Q: The target is beta-hydroxyacyl-(acyl-carrier-protein) dehydratase FabZ: MQLEYFQMVDRITDLDVGKRTITVESQVPETSTVFEGHFPGYPLMPGVLLTETMAQTSGWLLIALLKFERMPFLASVKEAKMRDFVKPGELLTINASLVHDGSGFAVTDANVRIGGKLKCNATLTFRHTPFPHPDLRVHMEAMAKRIGFPEQAIAHD

The starting nanobody, numbered sequentially along its chain, is: EVQLVESGGGLVQPGGSLRLSCAASGRTFGNYDVGWFRQAPGKGRELVASIGVGRGTTYYPDSVEGRFTISRDNAKRMVYLQMNSLRAEDTAVYYCAALVYLPFFSFSLYWGQGTQVTVSS

The predicted pose of the binder on its target:
């Protein structure tokens, strides 16, 4: 993860299109300028960045279900619950599942776990939009392959 | 916020090699995914190499795999495309592009102006 630059997803460990679920692993860095401010002498992952991590994990699930034909973007977050602290150097497991979809939007449930223990969870609503440019889709498909998307989850030409 | 300038294009014979450079300016470099795209006349843009942030995992399509190598030097704010075993079908304008992560599963794509590569006898 690069916290200052919103790179929150490191690797997809499981993607099940049939069950509409995804699992991600992400390594919290040992050091970051974020930890200098949050908090001096007591570094913790900010809740907003944990929410962003769940949002990006959900986004990768949804774009796979959309076969890269449209982009999901986060429209709202409900019931974000920060249940325990997340510290530098910890390995996160992030799960997301599709709860409901409709015309042009979807709702996911997501959580962050460390060693099986729940750290936080949220319900997220996304709207689906066209790609602003076809080159963005191609670049995002390449990124998906680099982070561990199975080839069958990426839309055909 | 991100400005990209390609260089190193030119005329080269088939089987030759060429190294393209992409210089980035603006905010901190090394925090973007970078791709090289090419566009032949009358065709759409085609991705030929991609490199991730940080440690720089890479991706290449089959058409260039084993011939092209993308690399980055974050200290110099540079991304490179080493092109070997060039063929006439590699003739195109080559663009570098930066993919910037934004909150809420959003991205911005920034383009350079391009550099011409011509592979001809």
């Amino acid at each position: 993860m690069q916290l200052e630059y919103f790179q929150m997803v490191d690797r997809i460990t499981d993607l099940d299109v049939g069950k509409r679920t995804i699992t991600v692993e992400s390594q919290v860095p040992e050091t970051s300028t974020v930890f200098e401010g949050h908090f001096p002498g007591y570094p913790l992952m900010p809740g907003v960045l944990l929410t962003e991590t769940m949002a990006q994990t959900s986004g990768w699930l949804l774009i796979a279900l959309l076969k890269f034909e449209r982009m999901p973007f986060l429209a709202s977050v409900k019931e974000a619950k920060m249940r325990d602290f997340v510290k530098p150097g910890e390995l996160l497991t992030i799960n997301a599942s599709l709860v409901h979809d409709g015309s042009g939007f979807a709702v996911t449930d997501a959580n962050v776990r460390i060693g099986g223990k729940l750290k936080c969870n949220a319900t997220l609503t996304f709207r689906h939009t066209p790609f602003p440019h076809p080159d963005l889709r191609v670049h995002m498909e390449a990124m998906a392959k680099r982070i561990g998307f199975p080839e069958q989850a990426i839309a055909h030409d | 916020e991100v400005q990209l300038v390609e260089s190193g294009g030119g005329l080269v014979q088939p089987g030759g090699s060429l190294r393209l450079s992409c210089a980035a300016s603006g905010r901190t470099f090394g925090n973007y995914d970078v791709g090289w795209f090419r566009q032949a006349p009358g065709k759409g843009r085609e991705l030929v190499a991609s490199i991730g942030v940080g440690r720089g995992t890479t991706y290449y399509p089959d058409s260039v795999e084993g011939r092209f190598t993308i690399s980055r030097d974050n200290a110099k704010r540079m991304v490179y495309l080493q092109m070997n075993s060039l063929r006439a079908e590699d003739t195109a304008v080559y663009y570098c592009a930066a993919l910037v992560y934004l909150p809420f599963f959003s991205f911005s794509l920034y383009w350079g102006q391009g550099t011409q590569v011509t592979v001809s006898s």

A: All structures and binding effects here are computed with a model, not measured.

Q: What does Tyr101→Phe + Phe105→Leu do in the nanobody's CDR3?

A: Predicted affinity falls sharply. Phe105 nestles among the target's Gln56, Gly59, Trp60, Ile63, Met71, Pro72 and Met140, whereas leucine only grazes Phe73 and Leu74. Residue 101 shifts from the target's Phe6 and Gln7 toward Met71 and Met140. Losing the enclosed ring probably hurts, though either replacement could be responsible.

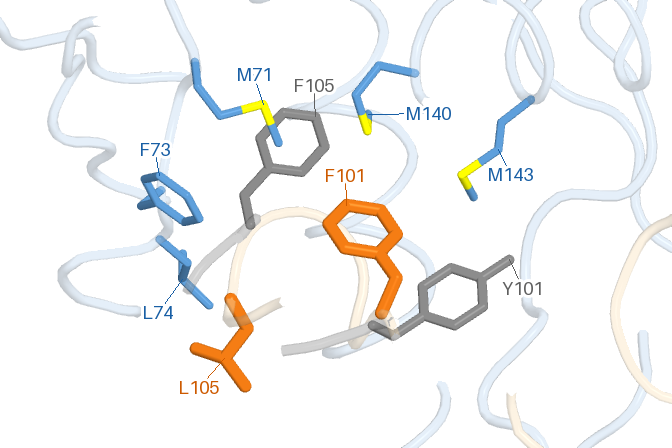
Phe105→Leu + Tyr101→Phe near Met71, Leu74 and Met140, with the old binder laid onto the new pose (old side chains gray, new ones orange, target residues blue). Each close-up shows one of several predicted models, with close polar atoms joined by dashes; the text counts only contacts that most of the models share.

Q: What about Asp33→Asn, in CDR1?

A: The modelled interface deteriorates. Asp33 forms a salt bridge with the target's Arg146, and neutral asparagine keeps only a hydrogen bond, suggesting that the charge matters.

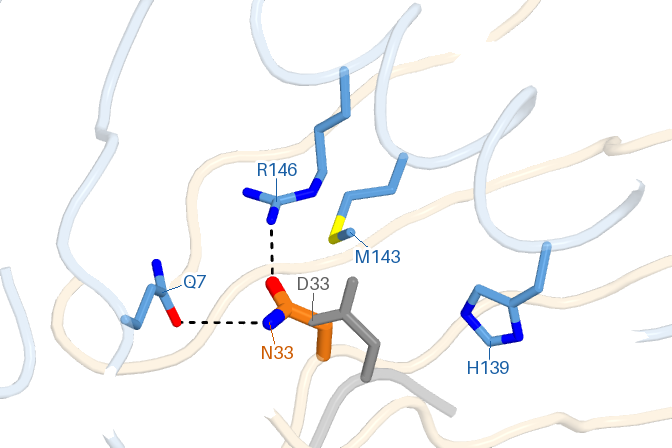
Asp33→Asn with the target's His139, Met143 and Arg146.

Q: How does Gly54→His fare in CDR2?

A: Predicted affinity is essentially unchanged. Glycine merely brushes the target's Gln2, and histidine finds no lasting partner. The starting design remains the running best.

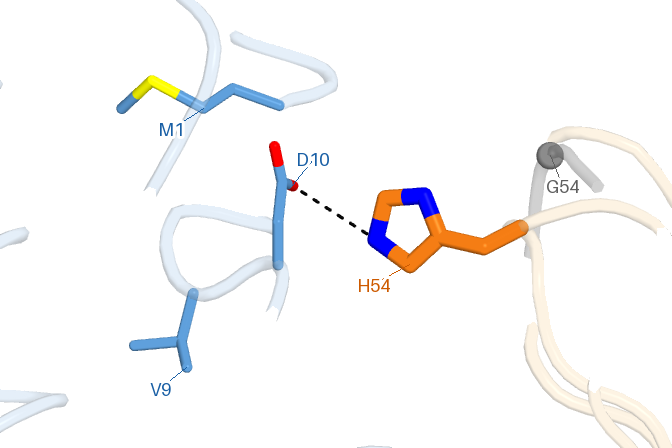
Gly54→His near the target's Met1, Val9 and Asp10, with the old binder laid onto the new pose.

Q: And Val53→Gly + Leu109→Arg, in CDR2 and CDR3?

A: This mutant is expected to enhance affinity and becomes the running best. Arg109 keeps leucine's contacts with the target's Asp135 and Leu136, reaches His139, hydrogen-bonds to His133 and forms a salt bridge with Asp135, which the nanobody's Arg45 gives up. Gly53 loses most of valine's contact with the target's Gln2 and Gln7, but the neighbouring Gly54 backbone now hydrogen-bonds to Gln7. Either replacement could supply the gain.

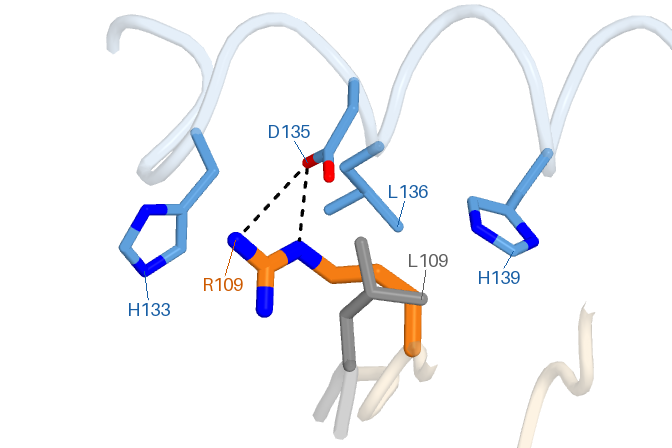
Leu109→Arg with the target's His133, Asp135, Leu136 and His139.

Q: On that background, what follows from Gly54→Arg?

A: The modelled interface deteriorates severely, leaving no reliable placement for the nanobody. Gly54 now bonds to the target's Gln7, and a long, charged side chain may disrupt that close approach. Histidine was tolerated before this bond formed, so bulk need not always be harmful here.

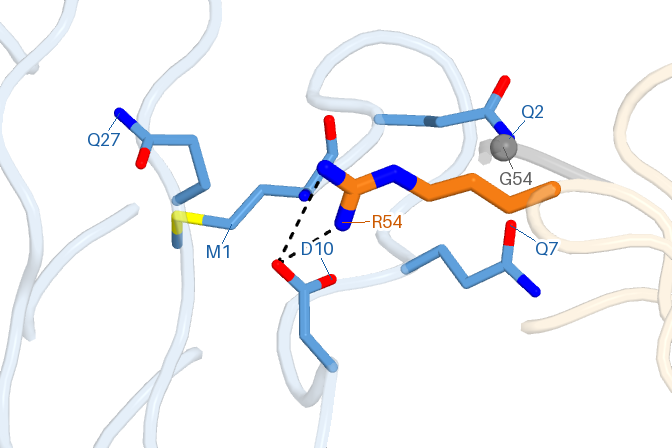
Gly54→Arg near the target's Gln2, Gln7 and Asp10.

Q: What happens with Ser50→Tyr + Gly53→Thr in CDR2?

A: Predicted affinity falls steeply, and the docking becomes uncertain. Ser50 lightly touches the target's Ala142 and Arg146, while Gly53 skims Gln2 and Gln7. Both replacements add bulk, so crowding is plausible, though the starting design accommodates valine at 53.

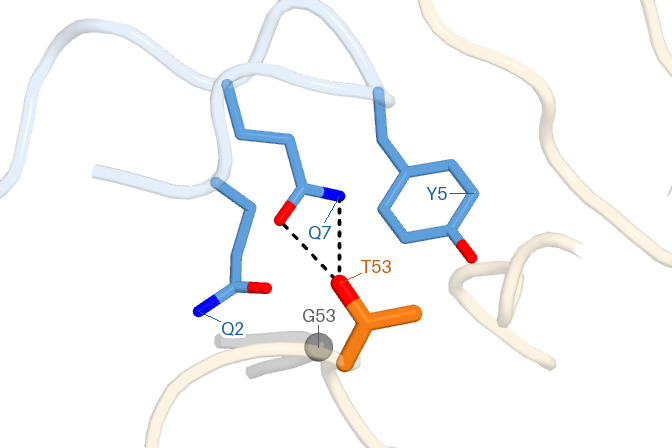
Gly53→Thr beside the target's Gln2, Tyr5 and Gln7.

Q: How about Tyr59→Phe in CDR2 with two CDR3 replacements, making Tyr59→Phe + Phe107→Ser + Arg109→Lys?

A: The combination is expected to reduce affinity greatly, and yields no dependable complex. In the running best, Tyr59 hydrogen-bonds to the target's Glu151, Phe107 lies against Met71, Met140 and Met143, and Arg109 engages His133 and Asp135. The mutant removes a hydroxyl, a hydrophobic ring and a guanidinium group together, so their costs cannot be separated.

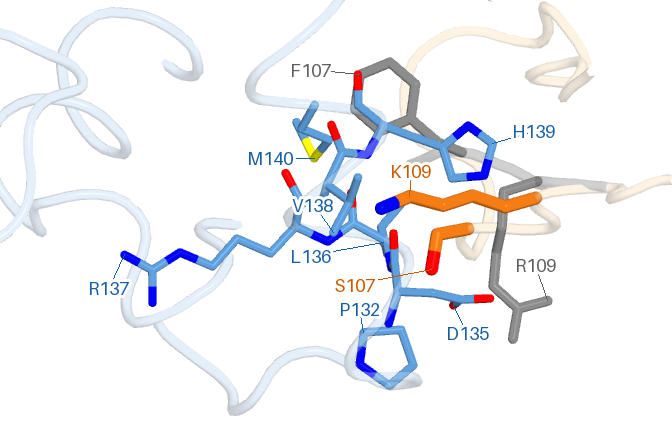
Arg109→Lys + Phe107→Ser near the target's Asp135, His139 and Met140, with the mutant laid onto the earlier design's pose.

Q: What does Thr57→Ser + Tyr101→Phe give, in CDR2 and CDR3?

A: The modelled interface deteriorates markedly. Serine loses threonine's hydrogen bond to the target's Arg146, while Phe101 keeps tyrosine's contacts with Phe6, Gln7 and Met143. The hydrogen bonds from Gly54 to the target's Gln7 and from Arg109 to its His133 also vanish. Weaker polar anchoring may be the cause, but neither replacement is isolated.

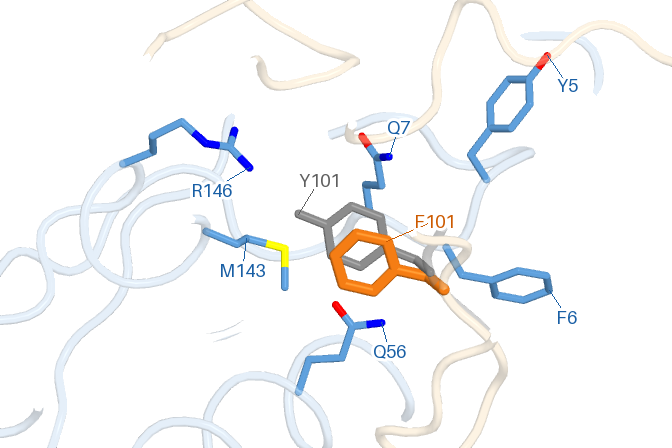
Tyr101→Phe among the target's Phe6, Gln7, Gln56 and Met143.

Q: And Asp33→Asn + Pro103→Leu, in CDR1 and CDR3?

A: Predicted affinity falls a long way, with no trustworthy binding arrangement. Asparagine removes the charge facing the target's Arg146, already unfavorable alone. Pro103 rests on the target's Phe6, and replacing its rigid ring may also loosen CDR3.

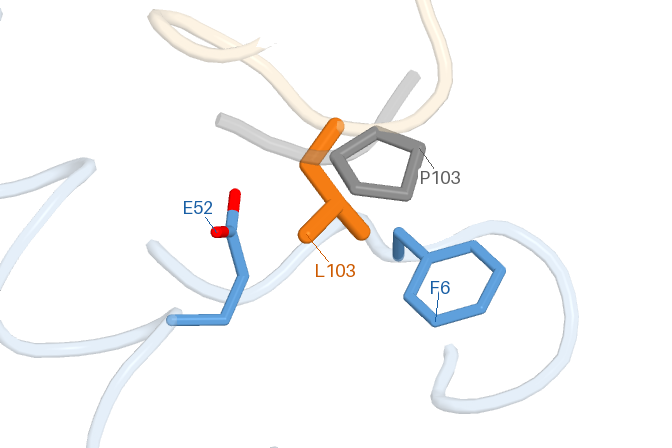
Pro103→Leu with the target's Phe6 and Glu52.

Q: What is the effect of Asp33→Glu alone?

A: It is expected to reduce affinity substantially, and the nanobody's position becomes unclear. Glutamate keeps the charge that pairs with the target's Arg146 but is a methylene longer. That reach may fit this background poorly, though the contacts do not establish why.

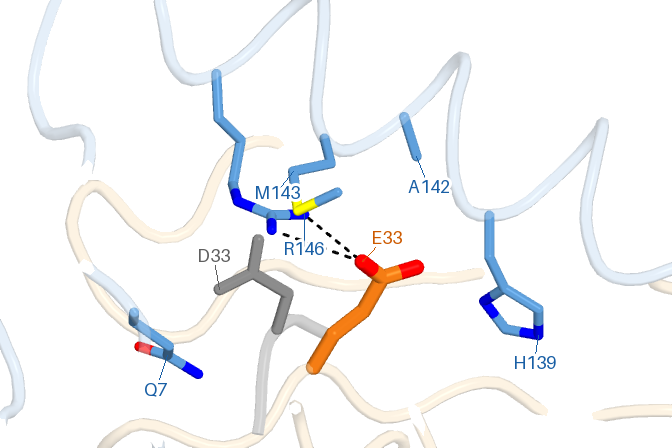
Asp33→Glu near the target's Ala142, Met143 and Arg146.

Q: What comes of Ser50→Arg + Tyr101→Trp + Tyr110→Pro, across CDR2 and CDR3?

A: The modelled interface deteriorates drastically, and no credible complex emerges. Arginine brings positive charge to where Ser50 grazes the target's Arg146. Tryptophan enlarges a ring already set against the target's Phe6, Gln7 and Met143, and proline constrains the backbone where Tyr110 skims His139. Any of these could be responsible.

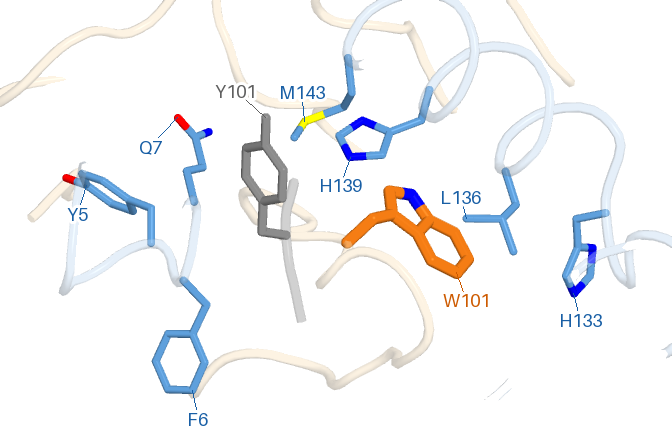
Tyr101→Trp near the target's Phe6, Gln7 and Met143.

Q: How does Arg109→Tyr compare?

A: Predicted affinity rises, making this the running best. Tyrosine lies against the same target residues, His133, Asp135, Leu136 and His139, without arginine's salt bridge or hydrogen bond. A broad ring apparently suits this patch better than a positive charge. Elsewhere, Asp33 gains contact with the target's Met143 and Tyr101 with its Gln56, although Gly54 loses its bond to Gln7.

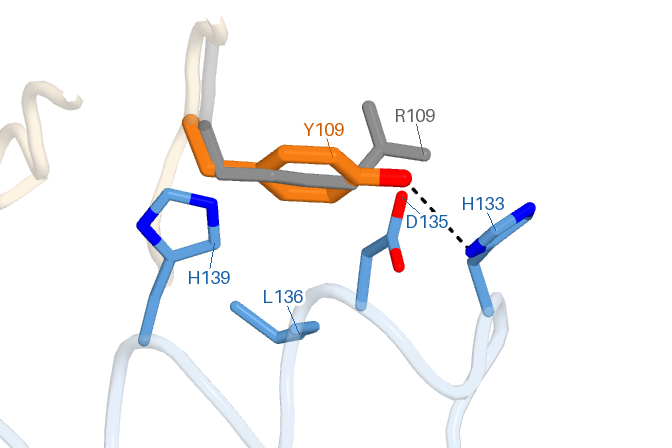
Arg109→Tyr with the target's His133, Asp135, Leu136 and His139.

Q: What about Asp33→Glu + Phe104→Gly + Ser106→Ile, in CDR1 and CDR3?

A: The modelled interface improves, and all three replacements enter the running best. Glu33 keeps the salt bridge and also lies against the target's Arg146. Gly104 gives up the ring's contact with the target's Leu74 but hydrogen-bonds to its backbone, while retaining a backbone bond to Glu52. Ile106 brushes the target's Phe73, where serine had no steady partner.

No single replacement earns the credit. Glutamate alone was strongly unfavorable earlier, so its effect seems to depend on the accompanying replacements or on Tyr109.

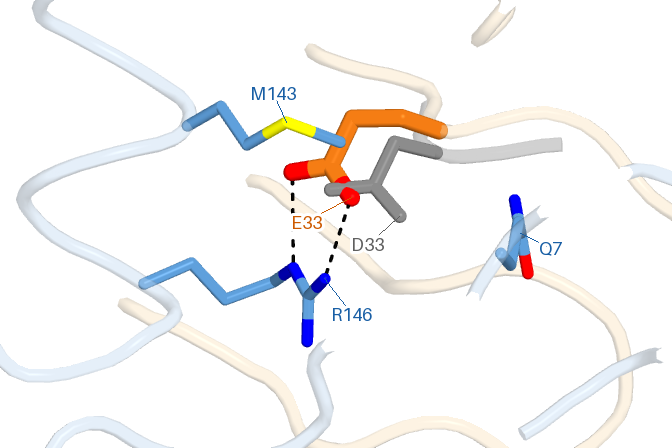
Asp33→Glu with the target's Gln7, Met143 and Arg146.

Q: What does Thr57→Glu + Gly104→Leu do, in CDR2 and CDR3?

A: Predicted affinity falls heavily, and the model cannot settle on a complex. The replacements remove Thr57's hydroxyl, a likely partner in its bond to the target's Arg146, and may disturb Gly104's backbone bonds to Glu52 and Leu74. Phenylalanine fitted at 104 earlier, so size alone is an unconvincing explanation.

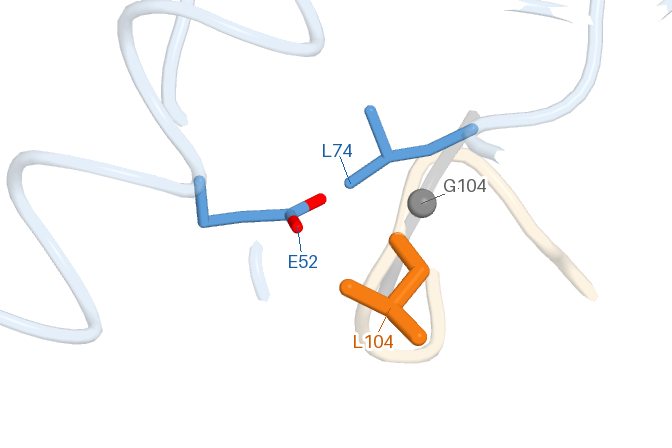
Gly104→Leu beside the target's Glu52 and Leu74.

Q: And Ile106→Gly + Tyr109→Met in CDR3?

A: This pair is expected to reduce affinity, so the running best stands. Methionine still meets the target's Asp135, Leu136 and His139, but glycine loses the light touch on Phe73. Tyr101 also loses its contact with the target's Gln56 and its hydrogen bond to Trp60. A more flexible loop or the missing ring could explain the decline.

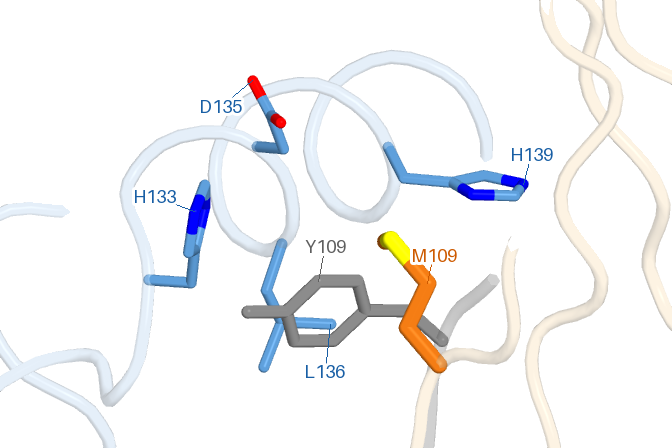
Tyr109→Met with the target's His133, Asp135, Leu136 and His139.

Q: Which design is best overall?

A: It carries Asp33→Glu + Val53→Gly + Phe104→Gly + Ser106→Ile + Leu109→Tyr. Its predicted affinity is far above that of the start, and its interface is modelled with confidence: EVQLVESGGGLVQPGGSLRLSCAASGRTFGNYEVGWFRQAPGKGRELVASIGGGRGTTYYPDSVEGRFTISRDNAKRMVYLQMNSLRAEDTAVYYCAALVYLPGFIFSYYWGQGTQVTVSS

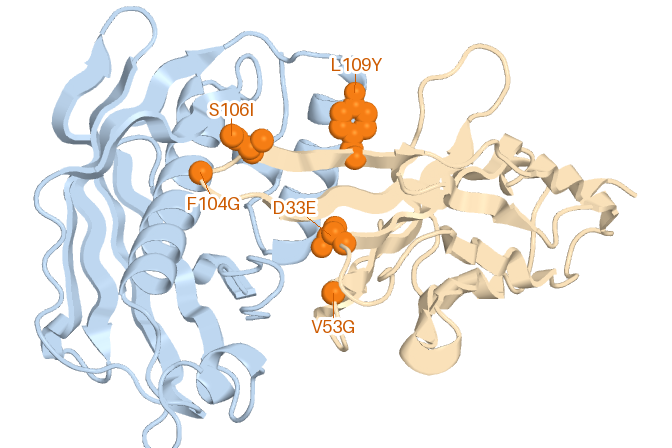
The whole final complex, with the target pale blue, the nanobody pale orange and side chains differing from the start as orange spheres.

Q: What does this target want from a binder?

A: The predictions favor an aromatic CDR3. Phe105 fills the largely hydrophobic site around the target's Trp60, Ile63, Met71 and Met140, with Phe107 alongside on those methionines. Tyr101 spans the target's Phe6, Gln7, Gln56 and Met143 and hydrogen-bonds to Trp60. Tyrosine beats arginine at 109, against the target's Asp135, Leu136 and His139, where framework Trp111 adds support. Position 104 contributes backbone bonds to the target's Glu52 and Leu74, for which glycine suffices.

Around the target's Arg146, the predictions favor an acid at binder position 33, its best length depending on context, with Thr57 for hydrogen bonding and Tyr59 for packing. They argue against neutralizing 33 or placing arginine at 54. More tentatively, since the evidence comes from combined replacements, they discourage enlarging Ser50, replacing Thr57, Tyr101 or Pro103, and removing the rings at 105, 107 and 109.